Client: The target is a SUF system FeS assembly protein of the NifU family, from Chloroflexota, and the binder is a nanobody. Both are numbered sequentially along the chains shown here.
Target sequence: MYDFYRENILDHGMNPRNRGILDPADMDYEAHNPLCGDRLRLTLRLDEDRHIKELAWDGEGCAISQASASMLGEMIIGKSMEEVRQIDKQVIFDLIGIPLSMNRVKCALLSLKVLTVALYGLGEWEKREQADEDA
Starting nanobody: QVQLQESGGGLVQPGGSLRLSCAASGLISNASSMSWYRQAPGKERELVATTYTRANINQYADSVKGRFTISRDNAKNTVSLQMNSLKPEDTAVYYCNLRRWTGNTLDEYWGQGTQVTVSS

A model of the two together, with the target as the first chain:
Amino acid sequence: MYDFYRENILDHGMNPRNRGILDPADMDYEAHNPLCGDRLRLTLRLDEDRHIKELAWDGEGCAISQASASMLGEMIIGKSMEEVRQIDKQVIFDLIGIPLSMNRVKCALLSLKVLTVALYGLGEWEKREQADEDA
Amino acid sequence: QVQLQESGGGLVQPGGSLRLSCAASGLISNASSMSWYRQAPGKERELVATTYTRANINQYADSVKGRFTISRDNAKNTVSLQMNSLKPEDTAVYYCNLRRWTGNTLDEYWGQGTQVTVSS
């Protein structure tokens, strides 16, 4: 059951998709997970219809944060900002495919944080964090 | 528990079309995602397509992009896979999958599978 999800995580770790930095970029944001020391930077270019034309990510951290960034990047290329706005933590959990410890959950979600802030601003991420705590 | 039942498989010539359907015994609106996987003889199961319940995003394996379309019908409690321009390498057992996350706890359900054979 979980074997093919673990193989997918390893594949994205060993063969990261879209690893790099775009220069110039329309959006550029970096975040850190202070609990595990992960760092993730995301650079994006939008086309004239506000679809994600290109993206690149770079960073350091655990295999989960790296795989999450690689998987999320693949998912969102070609999508509109409105489609990407609908991505929540459950989508990230589905991309990883296996249940994670509480520490690893934060590693997995770093990619979503960086994406959300890069496209919609820090206030949007803070609003989503508050909604999760109140739920 | 959710039970999933696939239908619509069969034998088709290259270039043909099939539409797979997956009926669920429980509400699919509670799913985080529903997906189609496939497994050819002697190969590992692979993801074909996913639809997410909260995001209006579908995702496809590169090998099927432009040929396959996943769709969901909440009223009929079904997810479907329209398969066009079928090739012999699409031959596999196709499985419906439903995933539901409650926090970081996963409930996952699989169907029994339906055979698709693409052959002259």

Consultant: Every structure here, and every gain, loss or tie in binding, is a computed estimate, not a laboratory measurement.

Client: Begin with Asn58, in CDR2. Would it be possible for you to tell me how binding shifts, if at all, with the variant that has threonine in place of Asn58?

Consultant: It doesn't shift in the predictions, so the starting design remains the incumbent. Asn58 only grazes the target's Lys79, and Thr58 does the same. Elsewhere, the binder's Trp101 no longer packs against the target's Ile98. The likely reason for the tie is that one small polar side chain replaces another at the margin of the interface, where neither has much to hold.

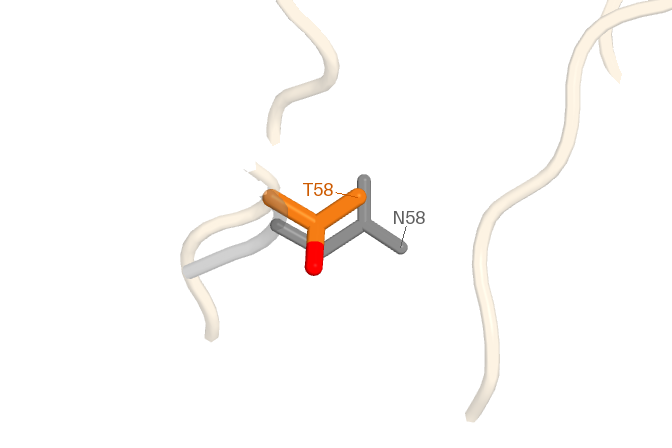
Threonine in place of Asn58, with the old side chain in gray and the new one in orange; target residues are colored blue in these views, but none is close enough to be drawn here. Dashes in these pictures mark polar contacts in a single prediction; the discussion ignores those that don't recur across predictions.

Client: Now CDR3. Can the variant with aspartate in place of Glu108 out-bind the incumbent?

Consultant: No, it is predicted to fall short, and the incumbent stays. Glu108 hydrogen-bonds to the target's Tyr5, whereas Asp108 has no lasting contact with the target. The acid is kept but its side chain is shorter, which probably costs it that reach. Other contacts move too: the binder's Ser32 loses its hydrogen bond to Gln90, and Trp101 loses its packing on Ile98 and Pro99, while Ile57 gains packing on Met75. The decline may therefore not come from the lost Tyr5 bond alone.

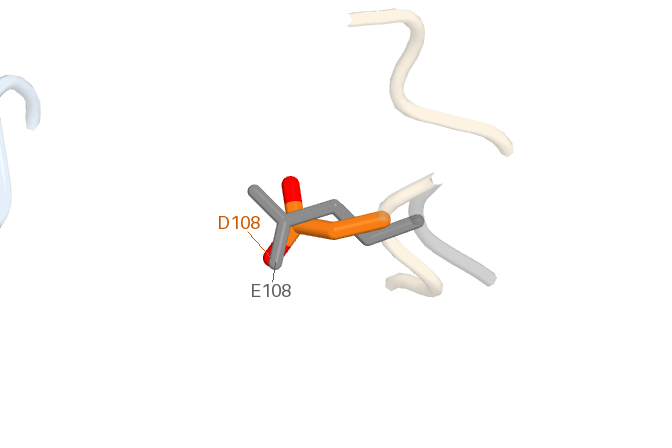
Aspartate in place of Glu108, with the old binder laid onto the new pose; no target residue is close enough to be drawn.

Client: Back to CDR2, at Ala55. Tell me whether serine in place of Ala55 leaves the binder binding the target better or worse than the incumbent.

Consultant: Neither; predicted binding looks about equal, and the incumbent is unchanged. Ala55 packs against the target's Gln86 and Ile87. Ser55 keeps Gln86 but gives up Ile87, while the binder's Ile57 picks up packing on Met75. Serine is nearly as small as alanine, so it plausibly fits the same space, and the small loss and small gain may offset each other.

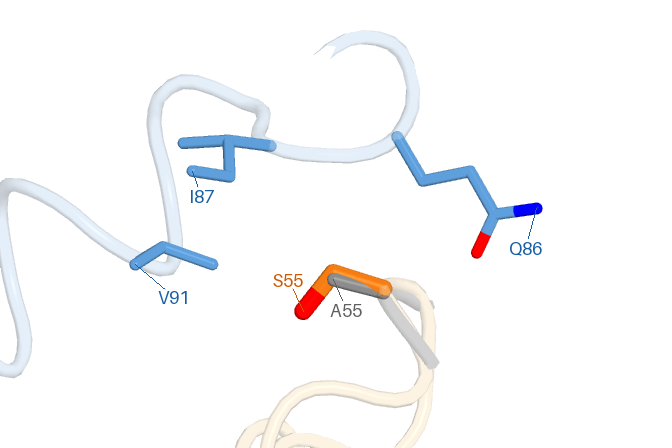
Serine in place of Ala55, shown with the target's Gln86, Ile87 and Val91.

Client: And a larger, greasier residue at the same position? How does binding shift, if at all, with leucine in place of Ala55?

Consultant: It shifts downward in the predictions, so alanine stays in the incumbent. Leu55 still packs on Gln86 and Ile87, just as Ala55 does, so the extra bulk reaches no new target residue. Around it, Ser32 loses its hydrogen bond to Gln90, and Ile57 trades packing on Glu83 for packing on Met75 and Lys79. A reasonable inference is that the larger side chain disturbs its neighbors without earning anything itself.

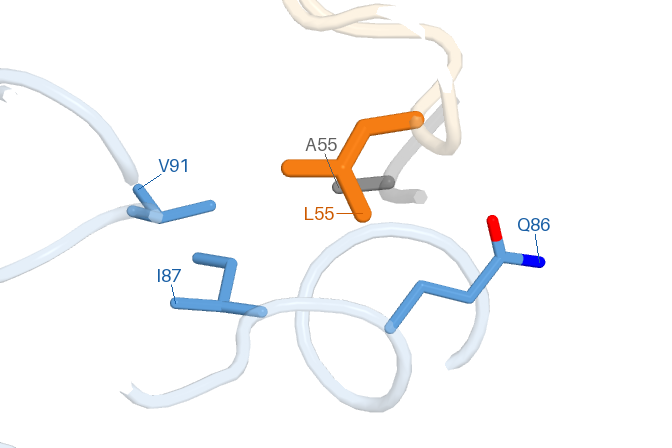
Leucine in place of Ala55, shown with the target's Gln86, Ile87 and Val91.

Client: Next is Ser33, in CDR1, near an acidic residue of the target. Can the variant with arginine in place of Ser33 out-bind the incumbent?

Consultant: No, it falls far short in the predictions, and the incumbent stays. Ser33 hydrogen-bonds to the target's Asp94. Arginine might seem to offer that acid a positive charge, but with Arg33 the model finds no placement of the binder it can trust, so there are no new contacts to interpret. Size is the likeliest obstacle: arginine is far bulkier than serine, and opposite charge helps only if the side chain fits.

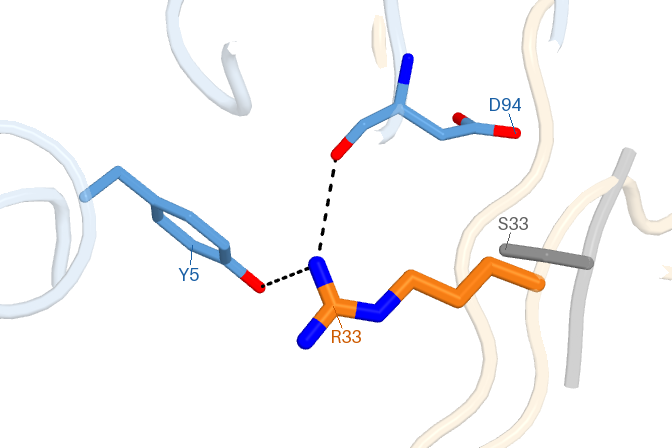
Arginine in place of Ser33, shown with the target's Tyr5 and Asp94.

Client: Returning to CDR3, tell me whether phenylalanine in place of Asn104 leaves the binder binding better or worse than the incumbent.

Consultant: Worse, by prediction, and Asn104 is retained. The asparagine side chain hydrogen-bonds to the backbone of the target's Leu100 and also packs on Val105. Phe104 keeps Val105 and adds packing on Phe93 and Met102, but it cannot make the hydrogen bond. Trp101 also loses its packing on Ile98. The added aromatic surface apparently doesn't repay the lost polar contact.

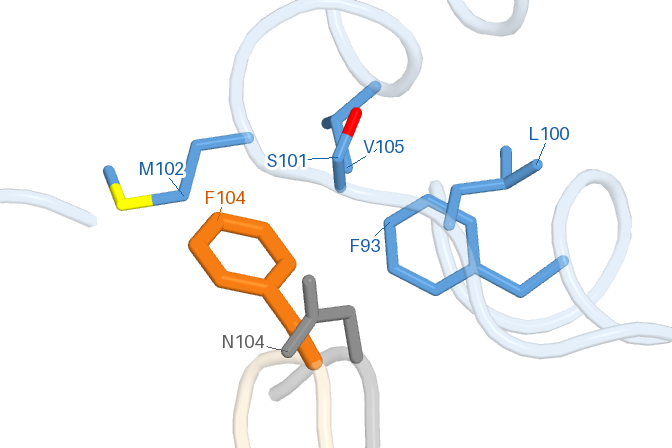
Phenylalanine in place of Asn104, shown with the target's Phe93, Leu100, Ser101, Met102 and Val105.

Client: Tyr52, in CDR2, packs on Met75, Val91 and Asp94 of the target. How does binding shift, if at all, with phenylalanine in place of Tyr52?

Consultant: It shifts upward in the predictions, and this variant becomes the incumbent. The binder settles into a somewhat different pose, in which Phe52 packs on the target's Tyr5, Asp94 and Leu95. Ser32 now hydrogen-bonds to Asp94 instead of Gln90, Arg54 forms a salt bridge with Asp94, and the framework residue Leu47 packs on Phe4. In exchange, Ser33 loses its hydrogen bond to Asp94 and Tyr37 loses its own to Tyr5. The change removes only a hydroxyl group, so a plausible reading is that a purely nonpolar ring suits this new position better.

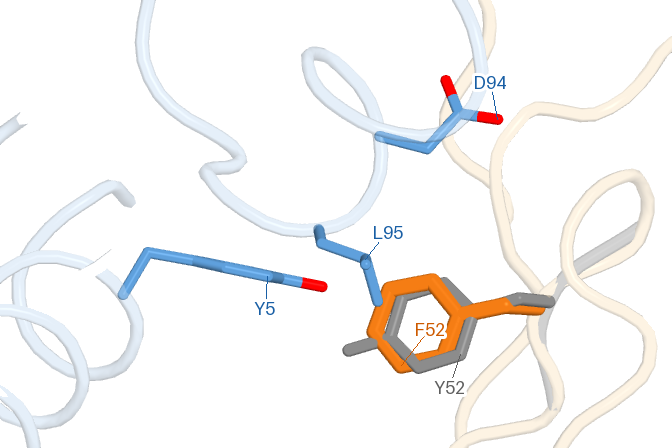
Phenylalanine in place of Tyr52, with the old binder laid onto the new pose, shown with the target's Tyr5, Asp94 and Leu95.

Client: With Phe52 in place, consider Leu106 in CDR3. Can the variant with isoleucine in place of Leu106 out-bind the incumbent?

Consultant: Yes, it can, according to the predictions, and Ile106 is carried forward alongside Phe52. The contacts don't explain why. Leu106 packs on the target's Gly97, while Ile106 hardly meets it, so the visible contact weakens even as the predicted binding improves. The two side chains are equally nonpolar and differ only in shape, which leaves the cause open.

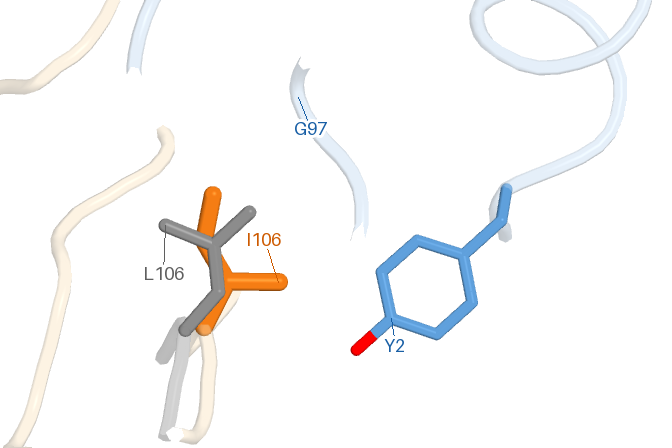
Isoleucine in place of Leu106, shown with the target's Tyr2 and Gly97.

Client: Now that position 106 has changed, tell me whether putting tyrosine back in place of Phe52 leaves the binder better or worse than the incumbent.

Consultant: Worse, and by a large margin in the predictions, so Phe52 stays. The pose moves again, and Tyr52 returns to packing on Met75, Val91 and Asp94, giving up Tyr5 and Leu95. Arg54 switches its salt bridge from Asp94 to Asp88, Ser33 loses its hydrogen bond to Tyr5, and Tyr37 regains one to that same residue. Since the only difference is the hydroxyl, its polarity probably disfavors the pose that the incumbent relies on.

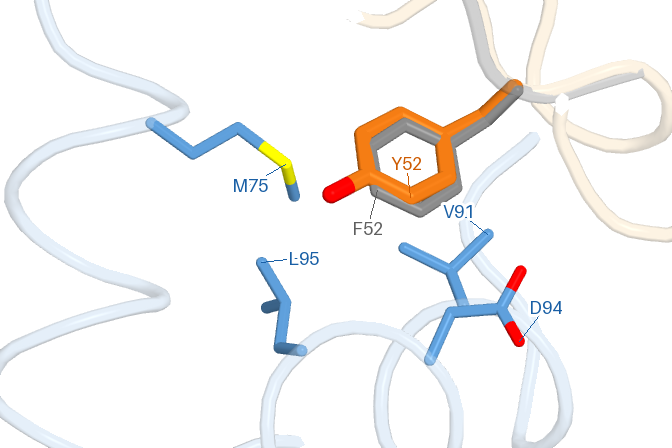
Tyrosine in place of Phe52, with the old binder laid onto the new pose, shown with the target's Met75, Val91, Asp94 and Leu95.

Client: Thr50 lies at the start of CDR2. How does binding shift, if at all, with valine in place of Thr50?

Consultant: It shifts upward in the predictions, and Val50 joins Phe52 and Ile106 in the incumbent. Thr50 only brushes the target's Tyr5, while Val50 packs on Phe4. Valine is about the same size as threonine but has no hydroxyl, so the gain plausibly comes from placing a nonpolar side chain against an aromatic one.

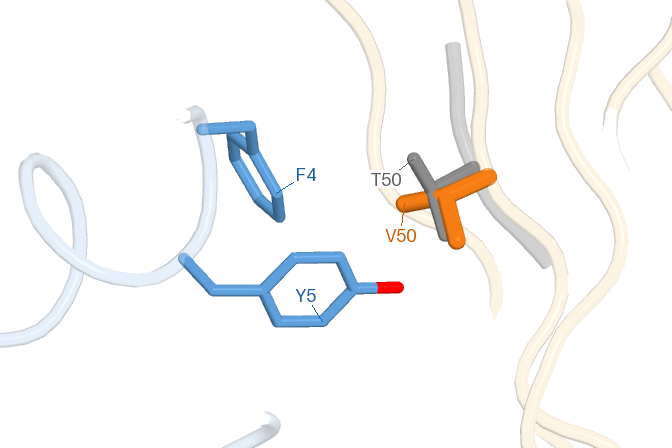
Valine in place of Thr50, shown with the target's Phe4 and Tyr5.

Client: Ser33 now hydrogen-bonds to the target's Tyr5. Can the variant with tyrosine in place of Ser33 out-bind the incumbent?

Consultant: No, it is predicted to fall far short, and Ser33 stays. With Tyr33 the model again has no dependable pose, so the new side chain's contacts can't be read. Arginine met the same fate here in the earlier pose. One is charged and the other is aromatic, but both are much larger than serine, which suggests that the position has little room.

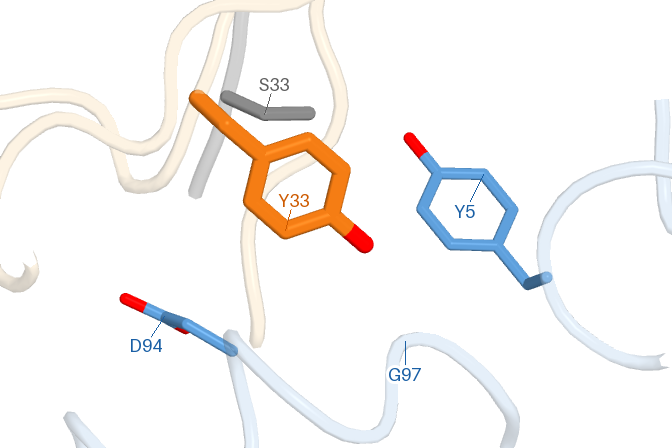
Tyrosine in place of Ser33, shown with the target's Tyr5, Asp94 and Gly97.

Client: Ala55 sits differently in this pose. Tell me whether valine in place of Ala55 leaves the binder better or worse than the incumbent.

Consultant: Worse, in the predictions, and alanine is kept. Ala55 lightly touches Met75, Val91 and Leu95 of the target, while Val55 packs properly on Met75 and Val91. On contacts alone that looks like an improvement, so they don't account for the decline. Added bulk may carry a cost that the contacts don't show, which would also fit the result with leucine.

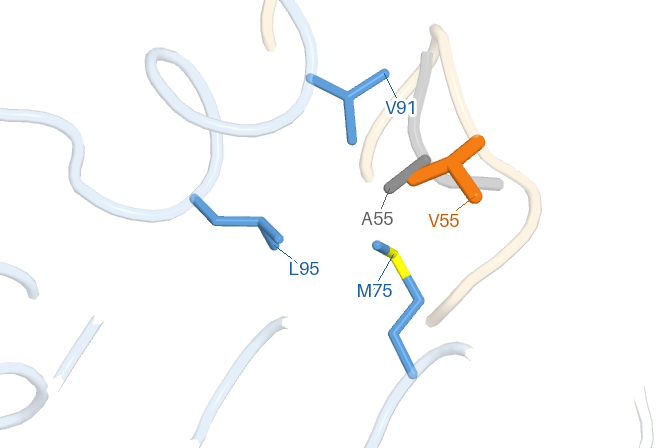
Valine in place of Ala55, shown with the target's Met75, Val91 and Leu95.

Client: Arg99, in CDR3, is next. How does binding shift, if at all, with proline in place of Arg99?

Consultant: It shifts sharply downward in the predictions, and the incumbent stands. Arg99 packs on the target's Tyr5, and its side chain hydrogen-bonds to the backbone of Gly97. With Pro99 no trustworthy pose emerges. Proline has no polar side chain to replace that hydrogen bond, and its rigid ring may also disturb the shape of the loop.

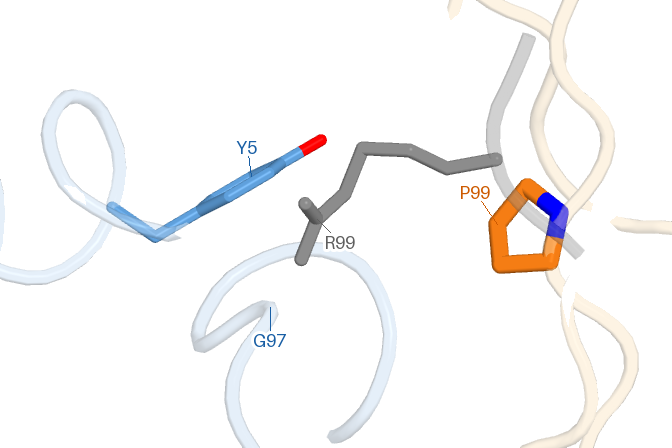
Proline in place of Arg99, shown with the target's Tyr5 and Gly97.

Client: Arg54, in CDR2, carries a salt bridge to Asp94. Can the variant with lysine in place of Arg54 out-bind the incumbent?

Consultant: No, it ties in the predictions, so arginine stays. Lys54 makes its salt bridge with the target's Asp88 instead of Asp94, still packs on Gln90, and adds Val91. Both side chains are long and positively charged, and with two acids nearby either one can probably find a partner.

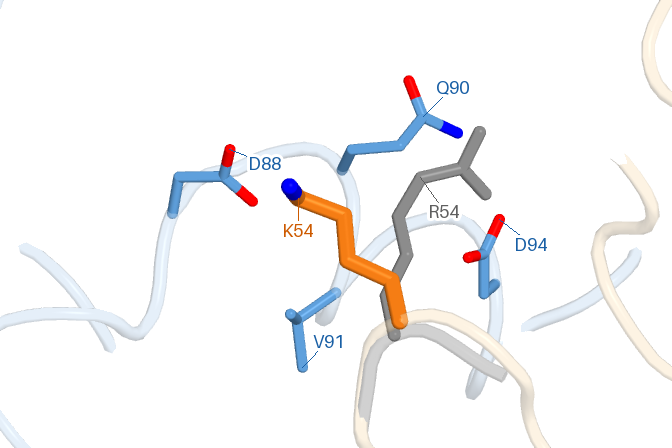
Lysine in place of Arg54, shown with the target's Asp88, Gln90, Val91 and Asp94.

Client: Ile57, also in CDR2, packs on Met75. Tell me whether glycine in place of Ile57 leaves the binder better or worse than the incumbent.

Consultant: Worse, by prediction, and Ile57 stays. Gly57 has no side chain, so the packing on the target's Met75 disappears and nothing steady replaces it. Ser32 also loses its packing on Asp94. The lost nonpolar contact is the most likely reason.

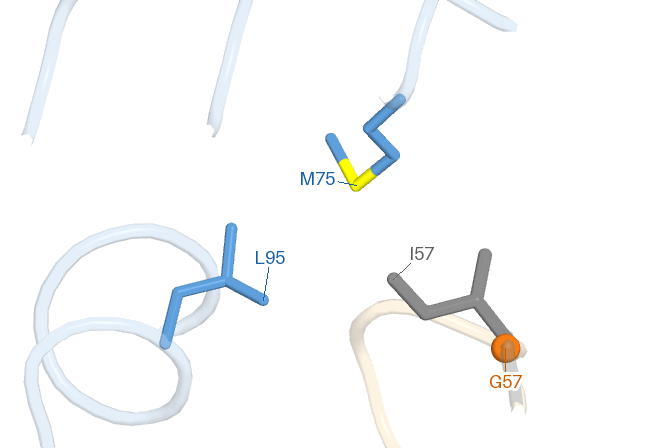
Glycine in place of Ile57, shown with the target's Met75 and Leu95.

Client: Which design is the overall best, and what does this target want from a binder?

Consultant: The overall best carries phenylalanine at 52, isoleucine at 106 and valine at 50, and its predicted binding is far better than that of the starting design.
Final nanobody: QVQLQESGGGLVQPGGSLRLSCAASGLISNASSMSWYRQAPGKERELVAVTFTRANINQYADSVKGRFTISRDNAKNTVSLQMNSLKPEDTAVYYCNLRRWTGNTIDEYWGQGTQVTVSS

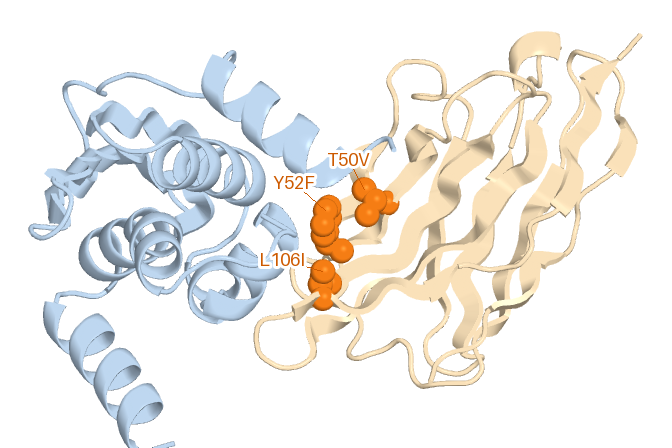
The whole final complex, with the target in pale blue, the binder in pale orange, and the side chains that differ from the start as orange spheres.

Consultant: The predictions favor nonpolar side chains from CDR2 against the target's greasy patches. Position 52 wants phenylalanine, whose ring packs on Tyr5, Asp94 and Leu95; tyrosine is disfavored. Position 50 favors valine against Phe4, and position 57 needs a side chain such as isoleucine to cover Met75.

The target's acids call for positive charge at position 54, where arginine and lysine look interchangeable. Charge doesn't help everywhere, though: position 33 should stay small and polar, since both large replacements fail badly. Position 55 should also stay small. Serine matches alanine there, at least in the starting pose, while leucine and valine both lose ground.

In CDR3, arginine at 99 holds Tyr5 and the backbone of Gly97, and proline should be avoided. Trp101 packs on Phe93, Gly97 and Pro99 and hydrogen-bonds to Asp94; it looks central, but no replacement is tried. Glu108 and Asn104 are favored over aspartate and phenylalanine, though only in the starting pose. Isoleucine at 106 is favored for reasons the contacts leave unclear.

The broader lesson is that more contact isn't always better. By these predictions, a side chain has to suit its site in size and polarity as well as touch the target.